A helical minibinder against a Bacillales RING-type E3 ubiquitin transferase

The starting design is a 64-residue minibinder, two helices joined by a short loop. Both helices lie along the largely hydrophobic C-terminal helix of the target, a RING-type E3 ubiquitin transferase from Bacillales, possibly just one domain of it. The loop and its flanks meet a more mixed surface, where hydrogen bonds and salt bridges accompany the packing.

Target sequence: MCIPHNEIERQAYIMSEKIRKNSIYKPIRLDFINGKSTEFKNQALEDIGDGKDLPLVSQIILEDKEGTRFGIEPNEIGLRYAAGEITYKEYKQLQNKESKLFIGYVTALSSGFLLISWAALKLFFM

Starting binder sequence: DELVDLILEGHEIFSEMLEKAILERYLNGYISVEELIKLREIHKEAAEMLEEMIDEYRAAKANQ

Backbone model:
Amino acid sequence: MCIPHNEIERQAYIMSEKIRKNSIYKPIRLDFINGKSTEFKNQALEDIGDGKDLPLVSQIILEDKEGTRFGIEPNEIGLRYAAGEITYKEYKQLQNKESKLFIGYVTALSSGFLLISWAALKLFFM
Amino acid sequence: DELVDLILEGHEIFSEMLEKAILERYLNGYISVEELIKLREIHKEAAEMLEEMIDEYRAAKANQ
């Protein structure tokens, strides 16, 4: 389970639409991790059904008034940048602050659960 | 078989909590898309390892 195998993809897509709606920059296209892209048609992102086959959004490409294009991630910090609440420098500084530590925690907890499960199976087998 | 059921139930609860934590950090921008993919792979591998451990246990029990 856990669950809905497309929930993360769905939430990223929803965040991408929030960014498109609230961006002070021109939304250009939506990039996905599978290498495909969907261009924003005239300010609207096409509804893709209930999201069953939705790939994970990797970034949203925006364009400033000078024609320079940027990629931002579909998350709350990206939304704040797109809305003009923070600068690009602040966006980069806030992005990924906890990534290595959190990966370490996930790995340790998963390994710990596996070790406890293995020990329990061995104890009851013996 | 009650031990296996307990382990699987615990894993389901643990996995749900872990995925919620991952999603929350991803949506807040604390982890990148690339790290999200890596975390999902780590979680998937752990689930596969647990399944293999249970299969080995059941095979060993069947040979008693």
């Amino acid at each position: 389970m856990c669950i809905p195998h497309n929930e993360i993809e769905r939430q990223a897509y929803i965040m991408s639409e929030k960014i498109r709606k609230n961006s002070i920059y021109k939304p250009i296209r939506l990039d996905f991790i599978n290498g495909k892209s969907t261009e924003f048609k005239n300010q609207a992102l096409e509804d893709i059904g209930d999201g069953k086959d939705l790939p994970l959004v990797s970034q949203i490409i925006l364009e400033d008034k000078e024609g320079t294009r940027f990629g931002i991630e579909p998350n709350e910090i990206g939304l704040r940048y797109a809305a003009g609440e923070i600068t690009y420098k602040e966006y980069k500084q806030l992005q990924n602050k906890e990534s290595k530590l959190f990966i370490g925690y996930v790995t340790a907890l998963s390994s710990g659960f596996l070790l406890i499960s293995w020990a329990a199976l061995k104890l009851f087998f013996m | 078989d009650e031990l296996v059921d307990l382990i699987l139930e615990g894993h389901e609860i643990f996995s749900e909590m872990l995925e919620k934590a991952i999603l929350e950090r991803y949506l807040n921008g604390y982890i990148s898309v690339e790290e999200l993919i890596k975390l999902r792979e780590i979680h998937k591998e752990a689930a596969e390892m647990l399944e293999e451990m249970i299969d080995e246990y059941r095979a060993a029990k069947a040979n008693q």

The structures here are predictions, and each binding outcome comes from scoring their interfaces, with nothing measured. Each step modifies the reference, meaning the best design so far.

The first step is Y30R, in the binder's loop, where the tyrosine rests against target E98. Predicted affinity stays about level, and the change is not kept. The arginine forms a salt bridge with target E98, but the cost of desolvating the charges may cancel their attraction.

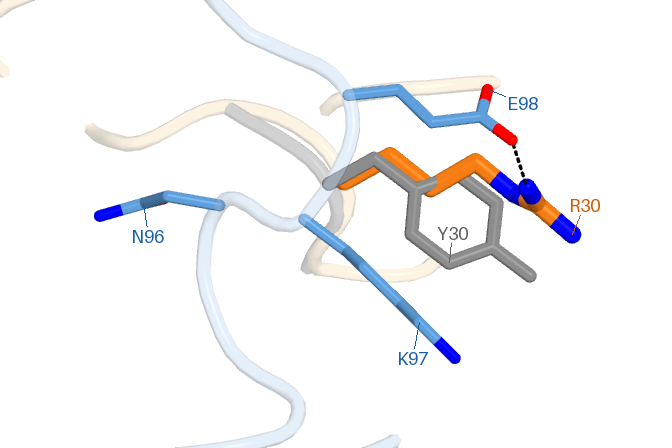
Y30R beside target N96, K97 and E98, with the old side chain in gray, the new one in orange and target residues in blue. Dashes in these pictures mark polar contacts in a single prediction; a bond that most other predictions lack is treated as absent in the text.

V33S alters the start of the binder's second helix, where valine contacts target S58 and E73 and has a backbone hydrogen bond to the latter. Computed binding hardly moves, so valine stays. Serine gives up the packing but holds the hydrogen bond, which suggests that this packing contributes little.

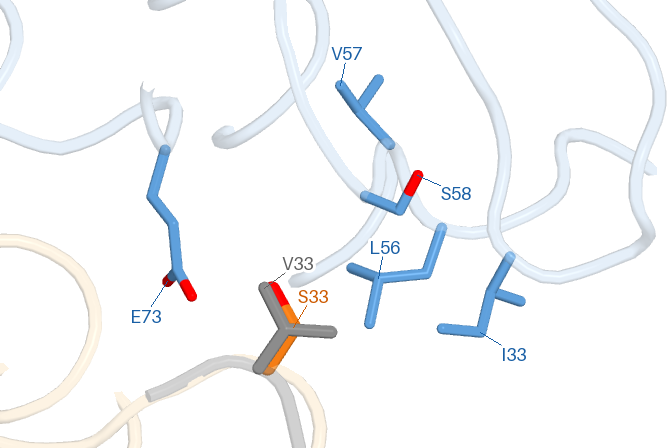
V33S among target I33, L56, V57, S58 and E73.

Further along that helix, K38M replaces a lysine that only grazes target I103. The score does not separate the two designs, and the reference stands. Methionine makes the same glancing contact, so its hydrophobic side chain probably finds little to bury against.

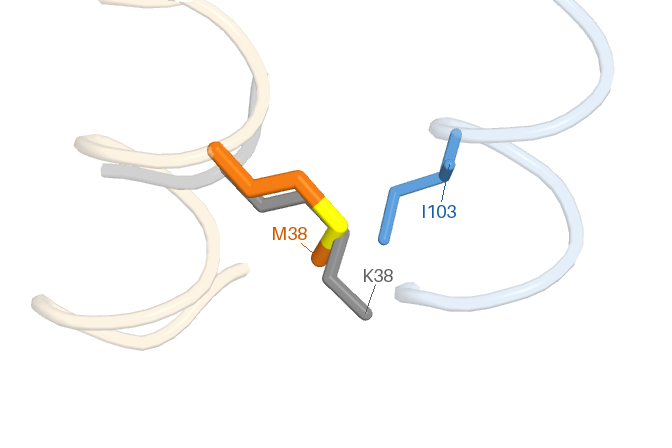
K38M near target I103.

In the first helix, F14I changes a ring lying against target L109 and S110. Predicted binding is much the same, and phenylalanine remains. Isoleucine contacts target L109 and F113, while binder I7 picks up target F113 and binder L18 reaches target L109. Binder M53 loses target L121, so this looks like an even trade.

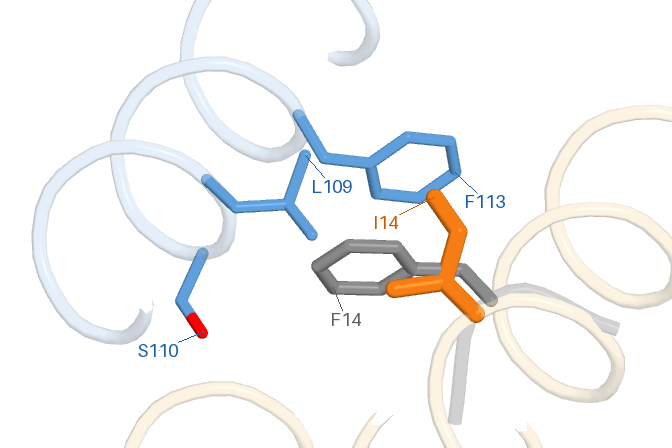
F14I with target L109, S110 and F113.

Y26F removes the hydroxyl from a ring near the end of the first helix, where it touches target I8 and A12. Predicted affinity rises, and this becomes the reference. The phenylalanine keeps target A12 and now meets target P74 in place of I8. A plain ring plausibly suits these nonpolar neighbours because it has no hydroxyl needing water or a partner.

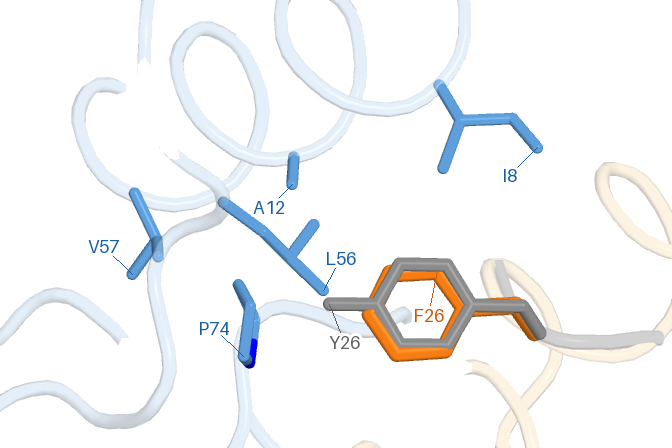
Y26F among target I8, A12, L56, V57 and P74.

With binder F26 in place, E19Y replaces a first-helix glutamate that just brushes target I8. Computed binding holds steady, and the change is dropped. Tyrosine lies against target I3 and I8, and binder Y30 regains contact with target E98. The added contacts do not explain the flat result.

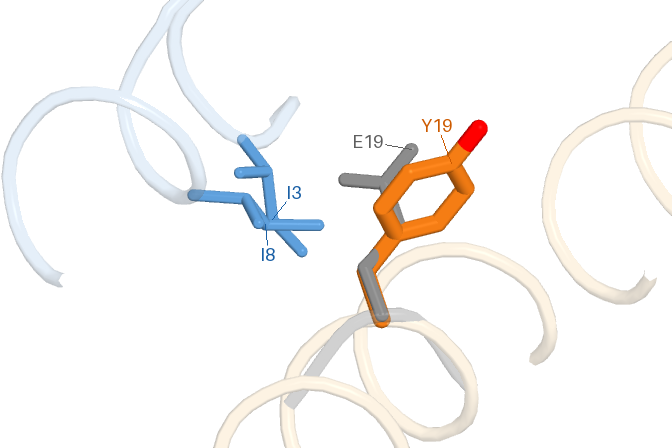
E19Y beside target I3 and I8.

Q64Y changes the binder's C-terminal residue, which leans on target F125. This is predicted to impair binding, so glutamine is retained. The tyrosine finds no lasting contact with the target. Aromatic rings can pair well, but a mobile chain end may be unable to hold this one in position.

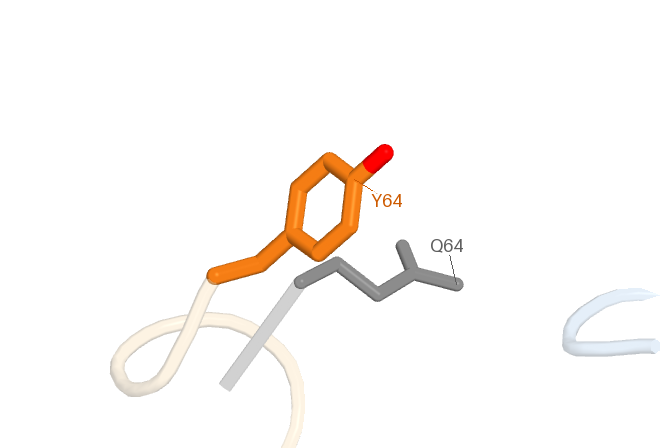
Q64Y with the old binder laid onto the new pose, and no target residue near enough to draw.

K38I returns to the second-helix lysine, which has no consistent target contact in the current reference. Predicted affinity is essentially unchanged, and lysine stays. Isoleucine does not engage the target either. Together with the methionine result, this suggests that the position lies outside the working interface.

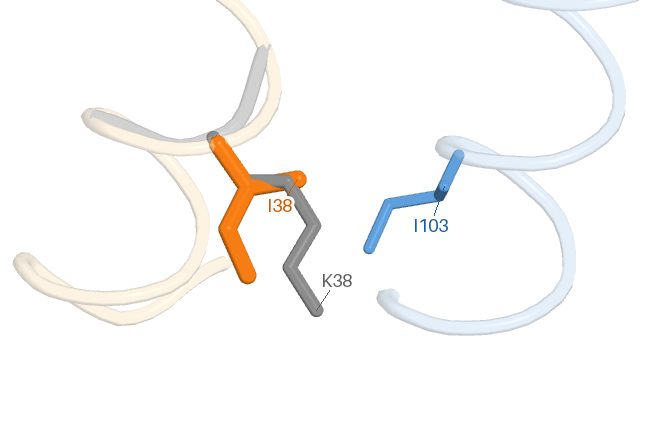
K38I near target I103.

H11F replaces a first-helix histidine that sits against target F113. Computed binding goes up, and the change is carried forward. The new ring keeps that partner, while binder I7 also reaches target F113 and binder R40 gains target I8. A nonpolar ring is probably a better match for this greasy stretch of helix than the polar imidazole.

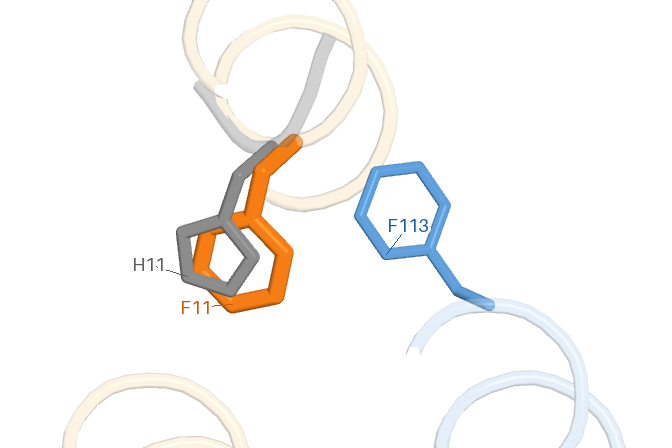
H11F beside target F113.

F11Y then adds a hydroxyl to the same ring, the one facing target F113. The variant is inferior by the score, so phenylalanine stays. Tyrosine still touches target F113, a contact that binder F14 gains and binder I7 loses. Since histidine and tyrosine both trail phenylalanine, the site seems to prefer a ring without polar atoms.

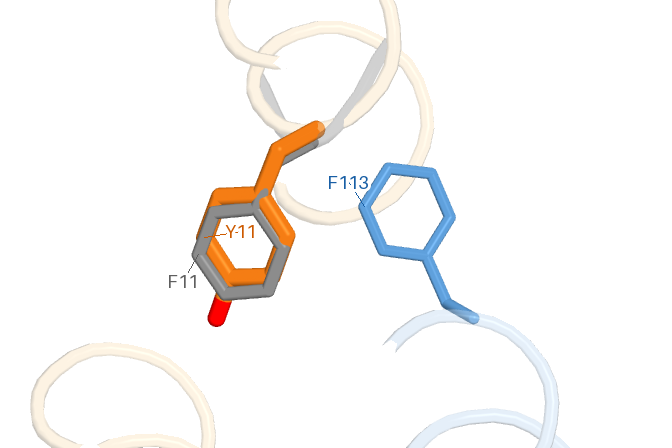
F11Y beside target F113.

E16S shortens a first-helix glutamate in contact with target C2. There is no appreciable shift in predicted affinity, and the reference is unchanged. Serine only skims target C2 and I3, so the original contact was probably worth little.

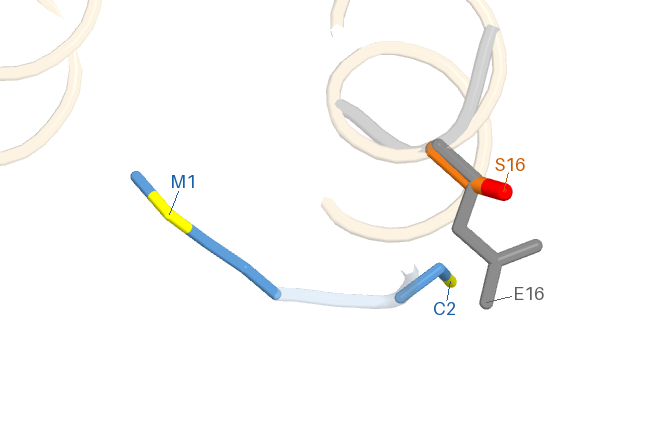
E16S near target M1 and C2.

In the second helix, L50F enlarges a leucine nestled against target F113 and L114. Predicted affinity falls sharply, and leucine is kept. Phenylalanine touches the same pair, but binder I7 loses target F113 and S117, and binder M53 loses target L114, although binder Y57 gains target F124. The ring is likely too bulky here and disturbs the fit of both binder helices.

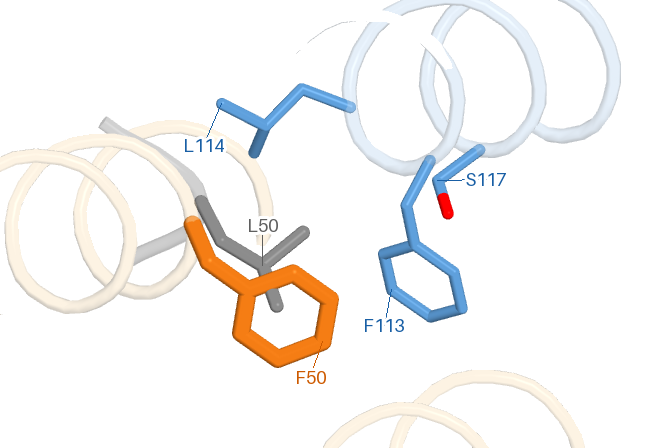
L50F with target F113, L114 and S117.

The next step combines A21F and G29I. The alanine, in the first helix, lightly touches target F102, and the loop glycine makes a main-chain hydrogen bond with the backbone of target N96. Computed binding goes down steeply, and neither change survives. Binder F21 settles against target F102, but binder I22 loses that contact. Binder I29 meets target E76 and I77, and its hydrogen bond is gone. The loop may need glycine's conformational freedom, or the new ring may crowd its neighbour; this step cannot separate the two.

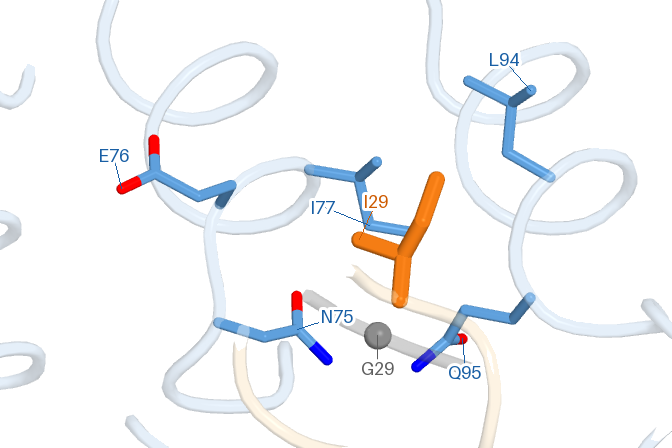
G29I with target N75, E76, I77, L94 and Q95.

Another pair follows, Y30R with A46T. In this reference the loop tyrosine has only faint contact with target N96, K97 and S99, as does the second-helix alanine with target S110 and L114. The pair is predicted to improve binding, and both changes enter the reference. Arginine lies along target E98 and forms a salt bridge with it. Threonine fits against target S110 and L114, while binder L50 loses the latter. Y30R alone was neutral earlier, which hints that threonine helps by filling a small gap, but the background has since changed and A46T is not tested alone.

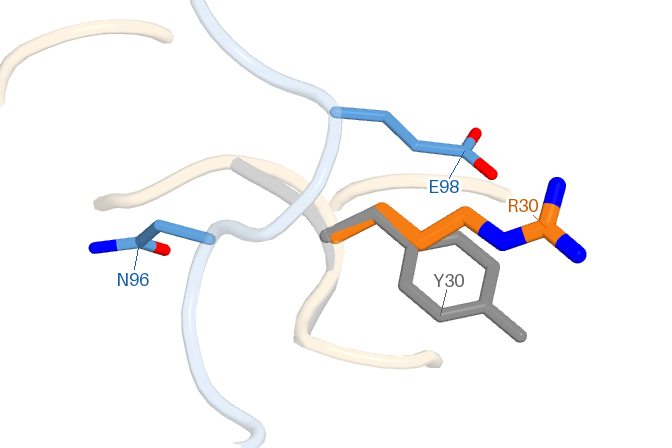
Y30R beside target N96 and E98.

I22V trims a first-helix residue that rests on target F102. By the score it is about equal to the reference, and isoleucine stays. Valine still reaches target F102, so the missing carbon appears dispensable. Elsewhere, binder F26 gains target I8 and L56, and binder R40 loses target I8.

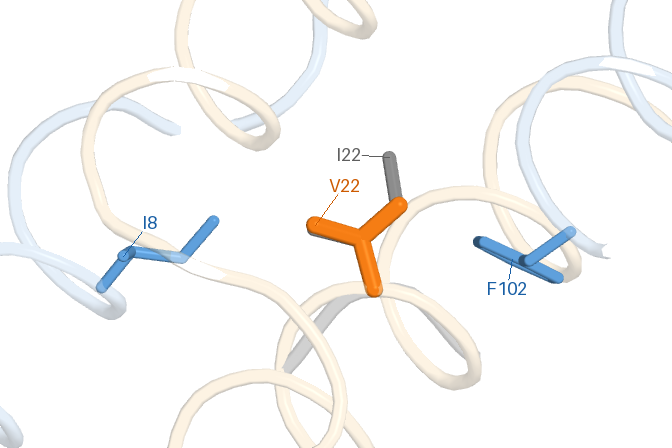
I22V with target I8 and F102.

R30Y and V33A come together, replacing the arginine paired with target E98 and the valine that contacts target S58 and E73. Predicted affinity falls, and both are discarded. Tyrosine touches target E98 without a salt bridge, and alanine meets target L56 and S58 but lacks the backbone hydrogen bond to target E73. Binder F26 exchanges target P74 for I8 and L56, and binder E16 regains target C2. Either lost polar interaction could matter, as could the ring's altered packing, so neither change can be singled out.

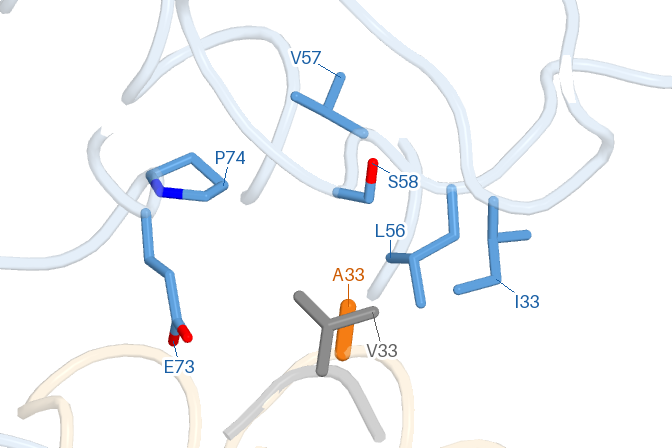
V33A among target I33, L56, V57, S58, E73 and P74.

The best design overall carries H11F, Y26F, Y30R and A46T. It is far superior to the start by the score, and its interface is predicted with confidence.

Final binder sequence: DELVDLILEGFEIFSEMLEKAILERFLNGRISVEELIKLREIHKETAEMLEEMIDEYRAAKANQ

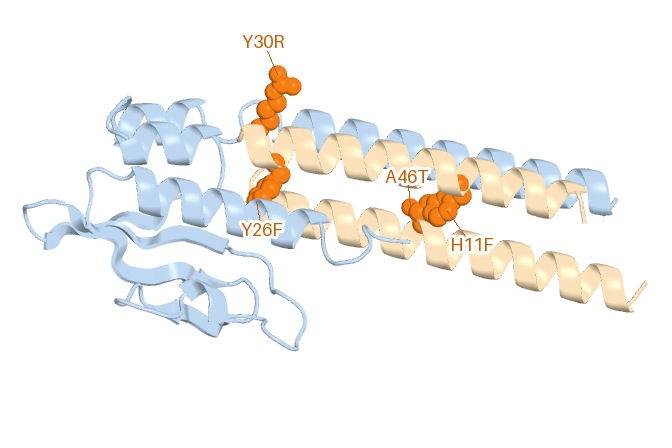
The whole final complex, with the target in pale blue, the binder in pale orange and side chains that differ from the start as orange spheres.

The predictions favor a binder that covers the target's C-terminal helix, from F102 to F125, with closely fitted, mostly nonpolar side chains. Binder L3, I7, F11, F14, L18 and I22 line one helix, and L39, T46, M49, L50, M53 and Y57 line the other. Position 11 does best with phenylalanine against target F113, and position 26 with phenylalanine against target A12 and P74. Binder positions 14 and 22 tolerate somewhat smaller hydrophobic residues.

Around the loop, the favored design keeps backbone hydrogen bonds from binder G29 and S32 to target N96, and from binder V33 to target E73. It also pairs binder R30 with target E98 and binder R40 with target E9, with the gain from R30 seen only alongside binder T46. The predictions argue against polar rings at binder positions 11 and 26, phenylalanine at 50, tyrosine at 64, added bulk at 21 and 29 together, and R30Y combined with V33A. The changes tried at binder positions 16, 19 and 38 make little difference to computed binding.